Researcher: The binder covers a surface of 5-formyltetrahydrofolate cyclo-ligase, from the Terrabacteria group, made mostly of loops, with aromatic side chains and prolines among charged residues.

The target sequence is: MMKSEIRKMMLERRNTSSKKELNRKNKSIIQEILADDRFKRAETVAIYYPMGNEVNLLTLMKDHKRFAFPKVEPDGIHFYLFDPHIKFVKSKFGVMEPPQGELVDDQIDYMLAPALAISKDLYRVGFGKGYYDQFLSKHRPRTVIGVIFDFQELDTIPFDDHDQKLDGYMKGHL

The starting design, a 64-residue minibinder, is: MLTLEEINIRIFLSQYANRLQIYNGGELTSEQIKEFIETYSDFSGKSYETVKKLVKKFLPEVDF

A model of the two together, with the target as the first chain:
Amino acid sequence: MMKSEIRKMMLERRNTSSKKELNRKNKSIIQEILADDRFKRAETVAIYYPMGNEVNLLTLMKDHKRFAFPKVEPDGIHFYLFDPHIKFVKSKFGVMEPPQGELVDDQIDYMLAPALAISKDLYRVGFGKGYYDQFLSKHRPRTVIGVIFDFQELDTIPFDDHDQKLDGYMKGHL
Amino acid sequence: MLTLEEINIRIFLSQYANRLQIYNGGELTSEQIKEFIETYSDFSGKSYETVKKLVKKFLPEVDF
Repeated sequence: MMKSEIRKMMLERRNTSSKKELNRKNKSIIQEILADDRFKRAETVAIYYPMGNEVNLLTLMKDHKRFAFPKVEPDGIHFYLFDPHIKFVKSKFGVMEPPQGELVDDQIDYMLAPALAISKDLYRVGFGKGYYDQFLSKHRPRTVIGVIFDFQELDTIPFDDHDQKLDGYMKGHL
Repeated sequence: MLTLEEINIRIFLSQYANRLQIYNGGELTSEQIKEFIETYSDFSGKSYETVKKLVKKFLPEVDF
């Protein structure tokens, strides 16, 4: 099955699932991450803002850790700390420009990577631009974990030399 | 002057837009802004209408 067919199938399955069922699966995934000793030890966590009906990890941000988000730049994605308190400076922010935190590409202890599918041999199908694979080829976090709903797991997926292997993935239980 | 809540929303809106740029490359649609509001409302505990009013400050030209 080609990556484009996998993306279409998994987007459709996710988009036709009830919100109640996805919320139940989402809670199970959060508990699986919270139980991971590698997450517990992590100081700097790479996370993402959910779009569509993908796994929503934002509740993890209530944990006392540093969280970093990806931003697209001309040379690929880069991760910046989320810190709204550091930007509360009255004289410098009369302009409606978003604050940007510290660049932490080489300081990520635990990466939570979005995916449309993950294979049992630890490759992921993303949204098609290769940004995470490009990032991982240059900046390998201590732990790289893919995050999917259980129905997004496959036995195998097509991959090439540019695809980067995960360290594991979370799909929840039940 | 932006309040702390307005700063938070502005930063999260930027993270959402960055995700869409990764995959779509396009501007935020009305449906995508509604999705952002729902997700942030759930995360923050603020009502949908409260979050909508705050988002309107940053997207005054967009109808949603």

Modeller: Structures and outcomes here are computed rather than measured, with each change in binding reflecting how a structure prediction model rates that mutant's interface. Every swap is made in the best binder so far, the parent, and judged against it.

Researcher: Suppose Q15N+Y23Q is present. Does that make a poorer binder?

Modeller: No, a better one is predicted, and it becomes the parent. In the binder's first helix, the shorter N15 keeps target F69 but lets go of Y49. Q23 still lies against target M51 and F127, and its backbone gains a hydrogen bond to K129. Binder I22 also reaches target P70. This mutant alone cannot divide the credit.

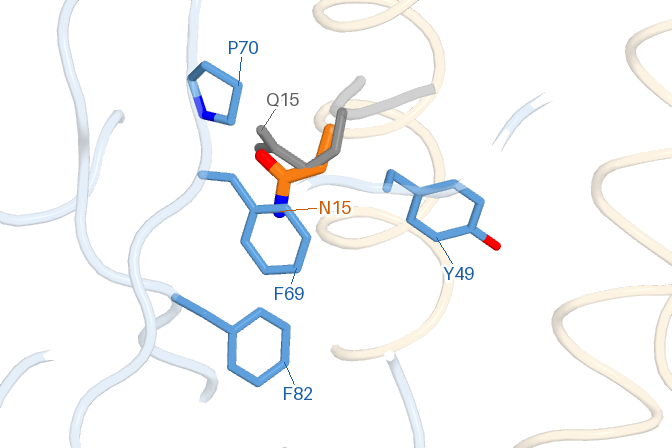
Q15N is shown with the old side chain gray, the new one orange, and target Y49, F69, P70 and F82 blue. These views use one predicted model apiece and draw its polar contacts as dashes; a bond that most other predictions lack is treated as absent in the text.

Researcher: Is D42S a favourable change for binding?

Modeller: It is predicted to be neutral, so the parent stays. Neither aspartate nor serine at this second-helix position makes lasting contact with the target.

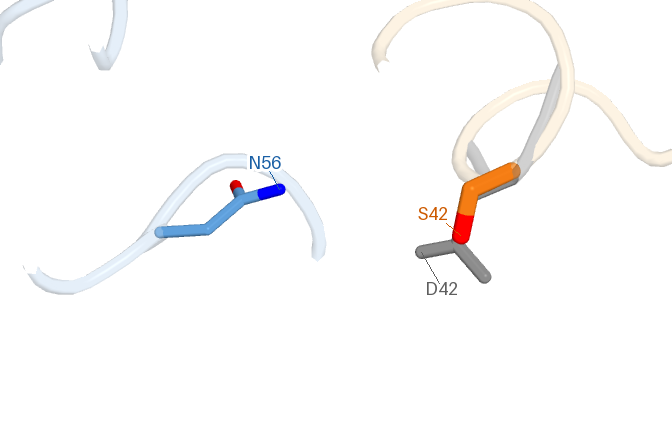
D42S is shown with target N56.

Researcher: Does Q21H make the binder stick better?

Modeller: No, modelled binding stays roughly level, and the swap is dropped. This first-helix histidine keeps target V72 and adds Y131, but binder I22 loses target P70 and V72, and binder R19 loses target P114. The gain and losses may cancel.

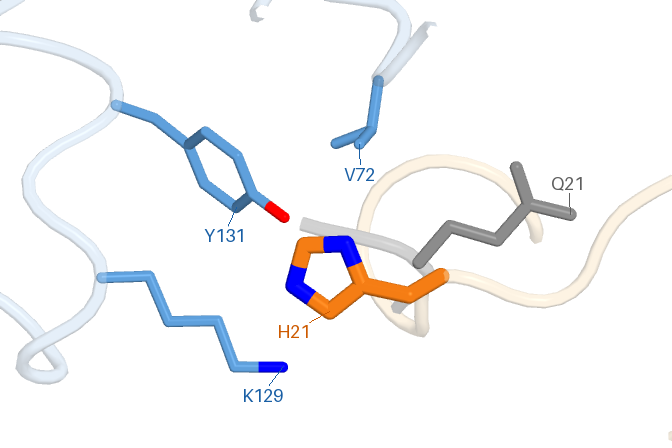
Q21H is shown with target V72, K129 and Y131.

Researcher: With F12D+F43E, would binding be poorer?

Modeller: Yes, far poorer in the prediction, so the parent stands. Binder F12, in the first helix, nestles against target Y49, M61 and F82, while binder F43, in the second, meets target L58 and K62. The mutant cannot be placed reliably on the target. Burying carboxylates against mostly greasy residues is probably costly, though neither swap is isolated.

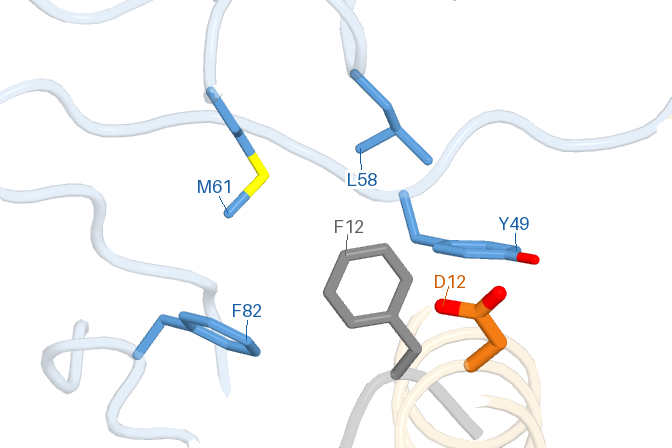
F12D is shown with target Y49, L58, M61 and F82.

Researcher: Could you say whether F12M is favourable?

Modeller: Yes, it is predicted to be favourable, and it joins the parent. Methionine keeps target Y49, M61 and F82 and adds L58 and F69, suggesting that a flexible hydrophobic chain fits here better than a rigid ring. Elsewhere, the backbone of binder F36 gains a hydrogen bond to target Y49, binder E38 forms a salt bridge with target K19, and binder T39 meets target P50.

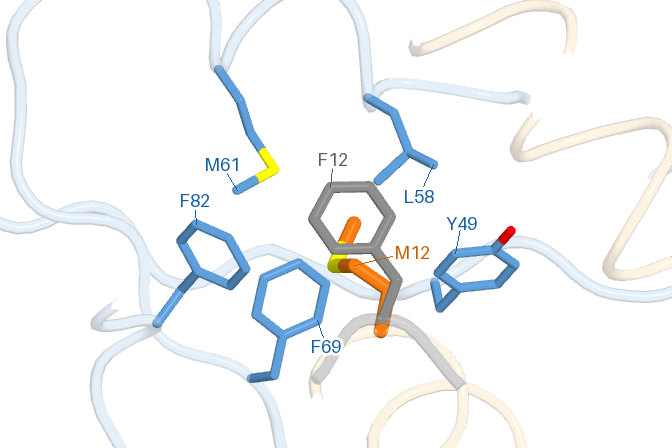
F12M is shown with target Y49, L58, M61, F69 and F82.

Researcher: Does N15L+R19V improve binding?

Modeller: No, predicted binding is far worse, and both swaps are discarded. L15 touches target F69 just as asparagine does. Binder R19, in the first helix, lies against target Y48, Y49 and M51, hydrogen-bonds to the Y49 backbone and forms a salt bridge with E54. Valine keeps only M51, and contacts shift near the binder's N-terminus. Losing arginine's reach and charge is a likely cause, but L15 may contribute.

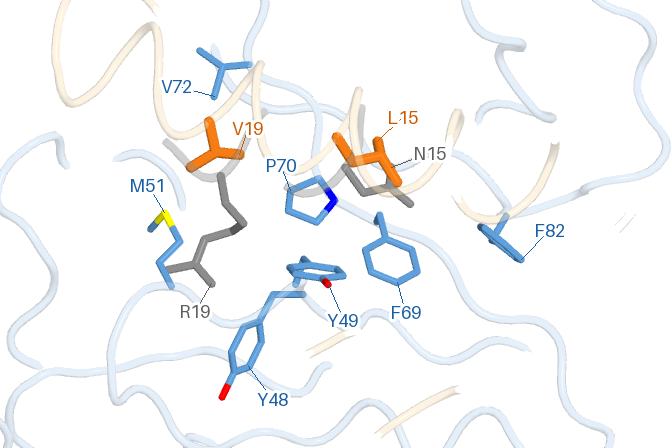
N15L+R19V is shown with target Y48, Y49, M51 and F69.

Researcher: Suppose N15Q restores the glutamine. Is the binder poorer?

Modeller: Yes, it is predicted to be poorer, so N15 stays. Glutamine keeps target F69 and regains Y49, so lost contact does not explain the result. The shorter amide may simply fit this space more comfortably.

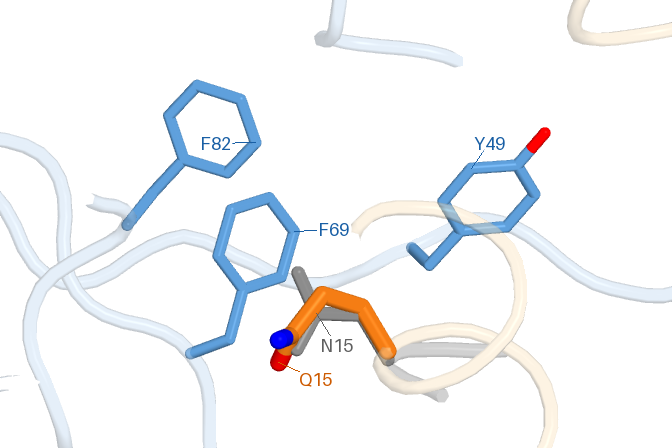
N15Q is shown with target Y49, F69 and F82.

Researcher: Is Y16H+R19V a favourable change?

Modeller: No, it is computed to be strongly unfavourable, and the parent is unchanged. H16, in the first helix, retains target Y49 and M51. V19 gives up arginine's hydrogen bond and salt bridge and only grazes target P70 and V72, while binder I22 loses target P70 and I77. Both mutants containing R19V fare badly, which points to the arginine, although that swap never appears alone.

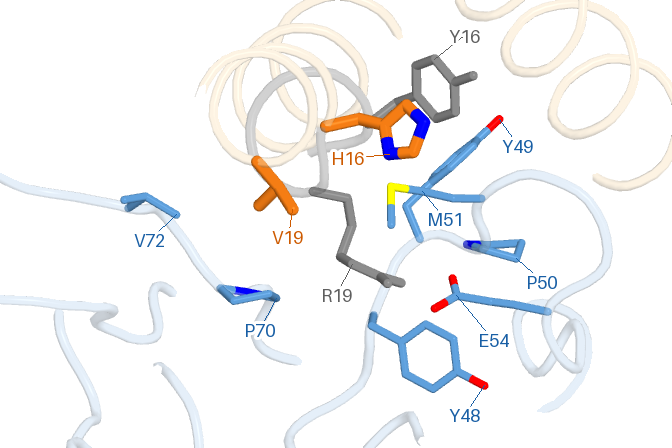
Y16H+R19V is shown with target Y49, M51, E54, P70 and V72.

Researcher: Does E35I+F36A help the binder stick?

Modeller: No, expected binding is far worse, so neither is kept. In the parent's second helix, E35 touches target M51 and hydrogen-bonds to the G52 backbone, while binder F36 rests on target Y49 and bonds to it through its own backbone. The mutant has no dependable bound arrangement. The pair may seat this helix on the target loop, but their separate roles are unresolved.

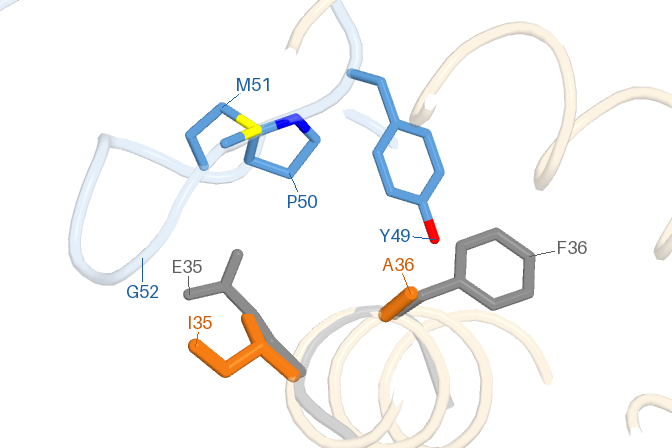
E35I+F36A is shown with target Y49, P50, M51 and G52.

Researcher: If L4F+S14N is present, does binding weaken?

Modeller: No, it is modelled as about as good as before, and the parent stays. Both positions are in the first helix. F4 meets target P84 as leucine does, and N14, like serine, merely brushes target P98. Binder I11 gains contact with that same P98 without evident benefit.

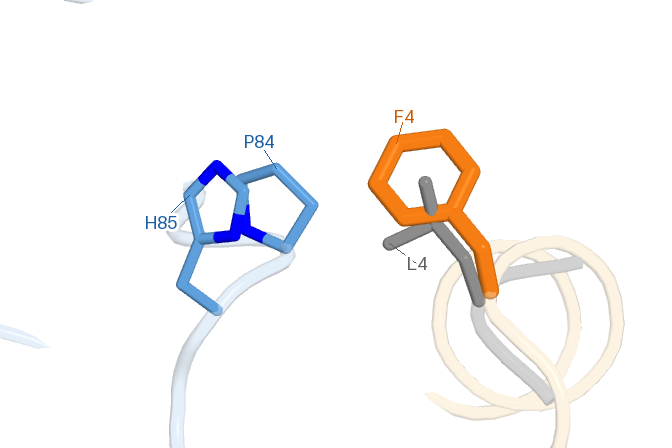
L4F is shown with target P84 and H85.

Researcher: Would you call N8K+Q21E favourable?

Modeller: Yes, favourable by prediction, and this mutant becomes the parent. In the first helix, N8 only skims target F82 and P84, whereas K8 settles against them, plausibly through its long hydrocarbon stem. E21 keeps target V72 and adds a hydrogen bond to K129, using its own backbone rather than its charge. Binder L4 also gains target H85, and binder N18 and Q23 gain hydrogen bonds to the target's V72 backbone and E54, respectively. Either swap, or both, could be responsible.

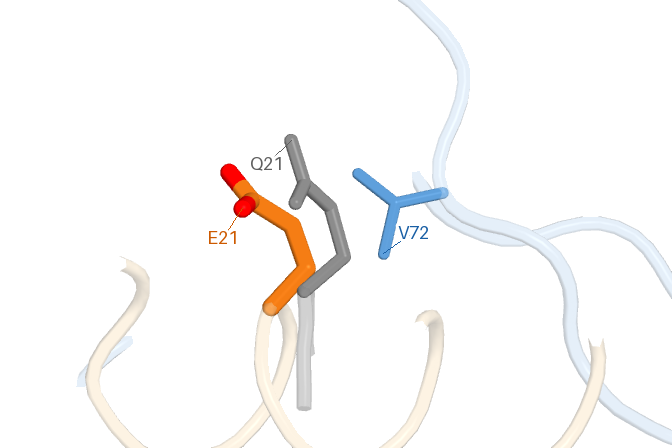
Q21E is shown with target V72.

Researcher: Does Y40H make it bind more tightly?

Modeller: No, predicted binding is worse, so Y40 remains in the second helix. Its backbone hydrogen-bonds to target Y49, which H40 hardly reaches. Binder R10 also loses its salt bridge with target E97, and binder N18 its bond to target V72. The tyrosine side chain may help indirectly, by holding the helix in position.

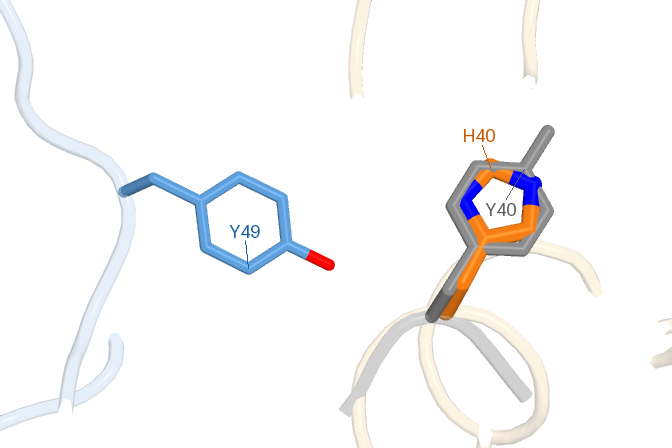
Y40H is shown with target Y49.

Researcher: Suppose the swap is T39L. Is that a poorer binder?

Modeller: No, about as good in the prediction, and the parent is retained. Both side chains reach target Y49 and P50 from the second helix. Binder E35 gains a hydrogen bond to the target's N53 backbone, while binder R10 loses its salt bridge.

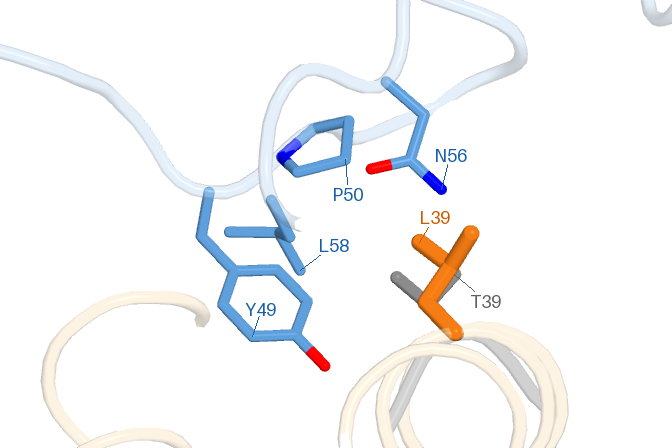
T39L is shown with target Y49, P50, N56 and L58.

Researcher: Is I7V favourable for binding?

Modeller: It is computed to be neither favourable nor harmful, and is not carried forward. The smaller valine still covers target P84 and F88 from the first helix, so the extra carbon seems dispensable.

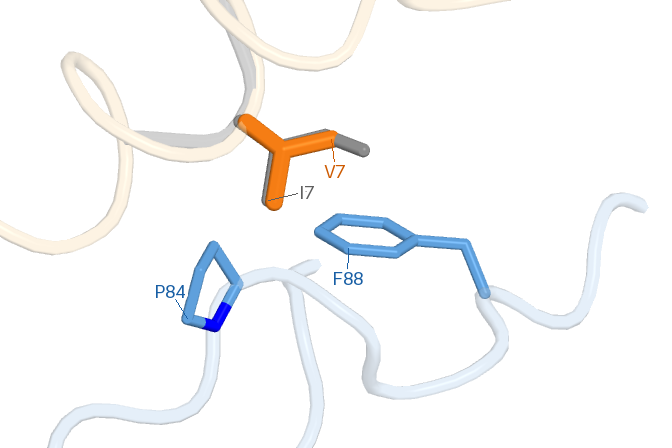
I7V is shown with target P84 and F88.

Researcher: Does L4A give a better grip on the target?

Modeller: No, predicted binding stays roughly where it is, and L4 is kept. Alanine gives up target P84 and H85, and binder K8 loses target F82, while binder M12 picks up target L58. The leucine's contacts apparently contribute little.

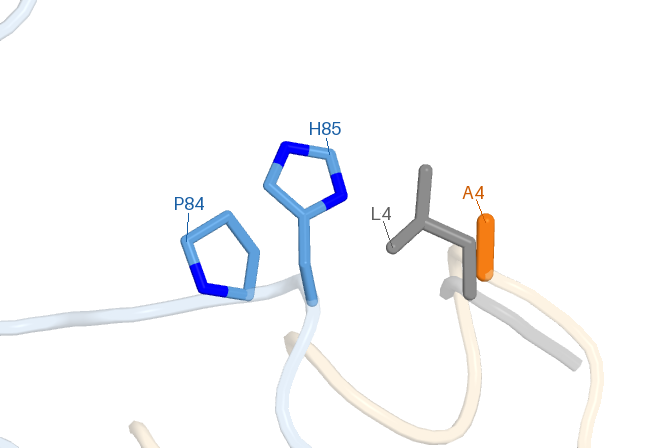
L4A is shown with target P84 and H85.

Researcher: Would Y16F+E35D leave a poorer binder?

Modeller: No, it is expected to bind about as well, and the parent stands. F16 holds target Y49 and M51 without the hydroxyl. D35 loses target M51 but preserves the hydrogen bond to the G52 backbone. Binder R10 and Q23 lose their polar links to target E97 and E54, respectively. Keeping the ring and the carboxylate may be enough.

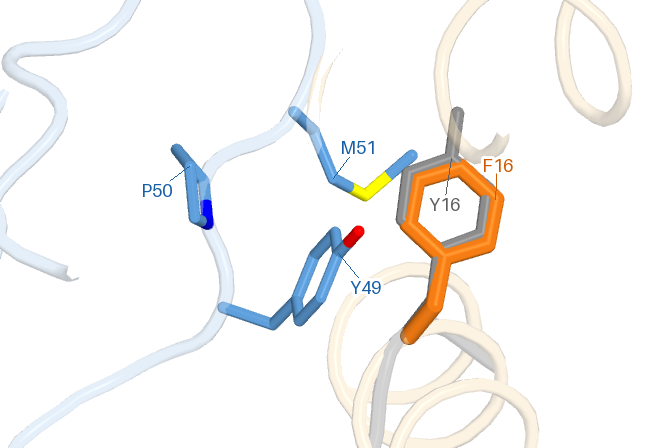
Y16F is shown with target Y49, P50 and M51.

Researcher: Which design is best overall?

Modeller: The one carrying N8K+F12M+Q15N+Q21E+Y23Q, which is predicted to bind far better than the start, with a confidently modelled interface.

Its sequence is: MLTLEEIKIRIMLSNYANRLEIQNGGELTSEQIKEFIETYSDFSGKSYETVKKLVKKFLPEVDF

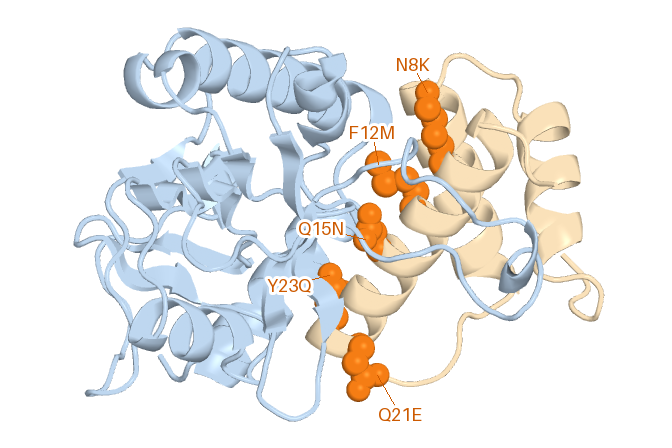
The final complex is shown with the target pale blue, the binder pale orange, and side chains that differ from the start as orange spheres.

Researcher: What does this target want from a binder?

Modeller: The predictions favour a first helix with flexible, hydrophobic M12 against target Y49, M61, F69 and F82, and the short amide N15 beside target F69. They appear to favour a long, positive R19 reaching target E54 and the Y49 backbone. Binder K8, E21 and Q23 belong to favoured pairs of swaps, though none is assessed alone.

Along the target's Y49 to G52 loop, the favoured binder has an aromatic ring at 16, an acidic hydrogen-bond acceptor at 35, phenylalanine at 36 and tyrosine at 40. Binder positions 4, 7, 14, 39 and 42 tolerate the swaps tried.

The predictions argue against glutamine at 15 and histidine at 40. On the evidence of paired swaps, they also argue against acids at 12 and 43, valine at 19, and removing the carboxylate at 35 together with the ring at 36.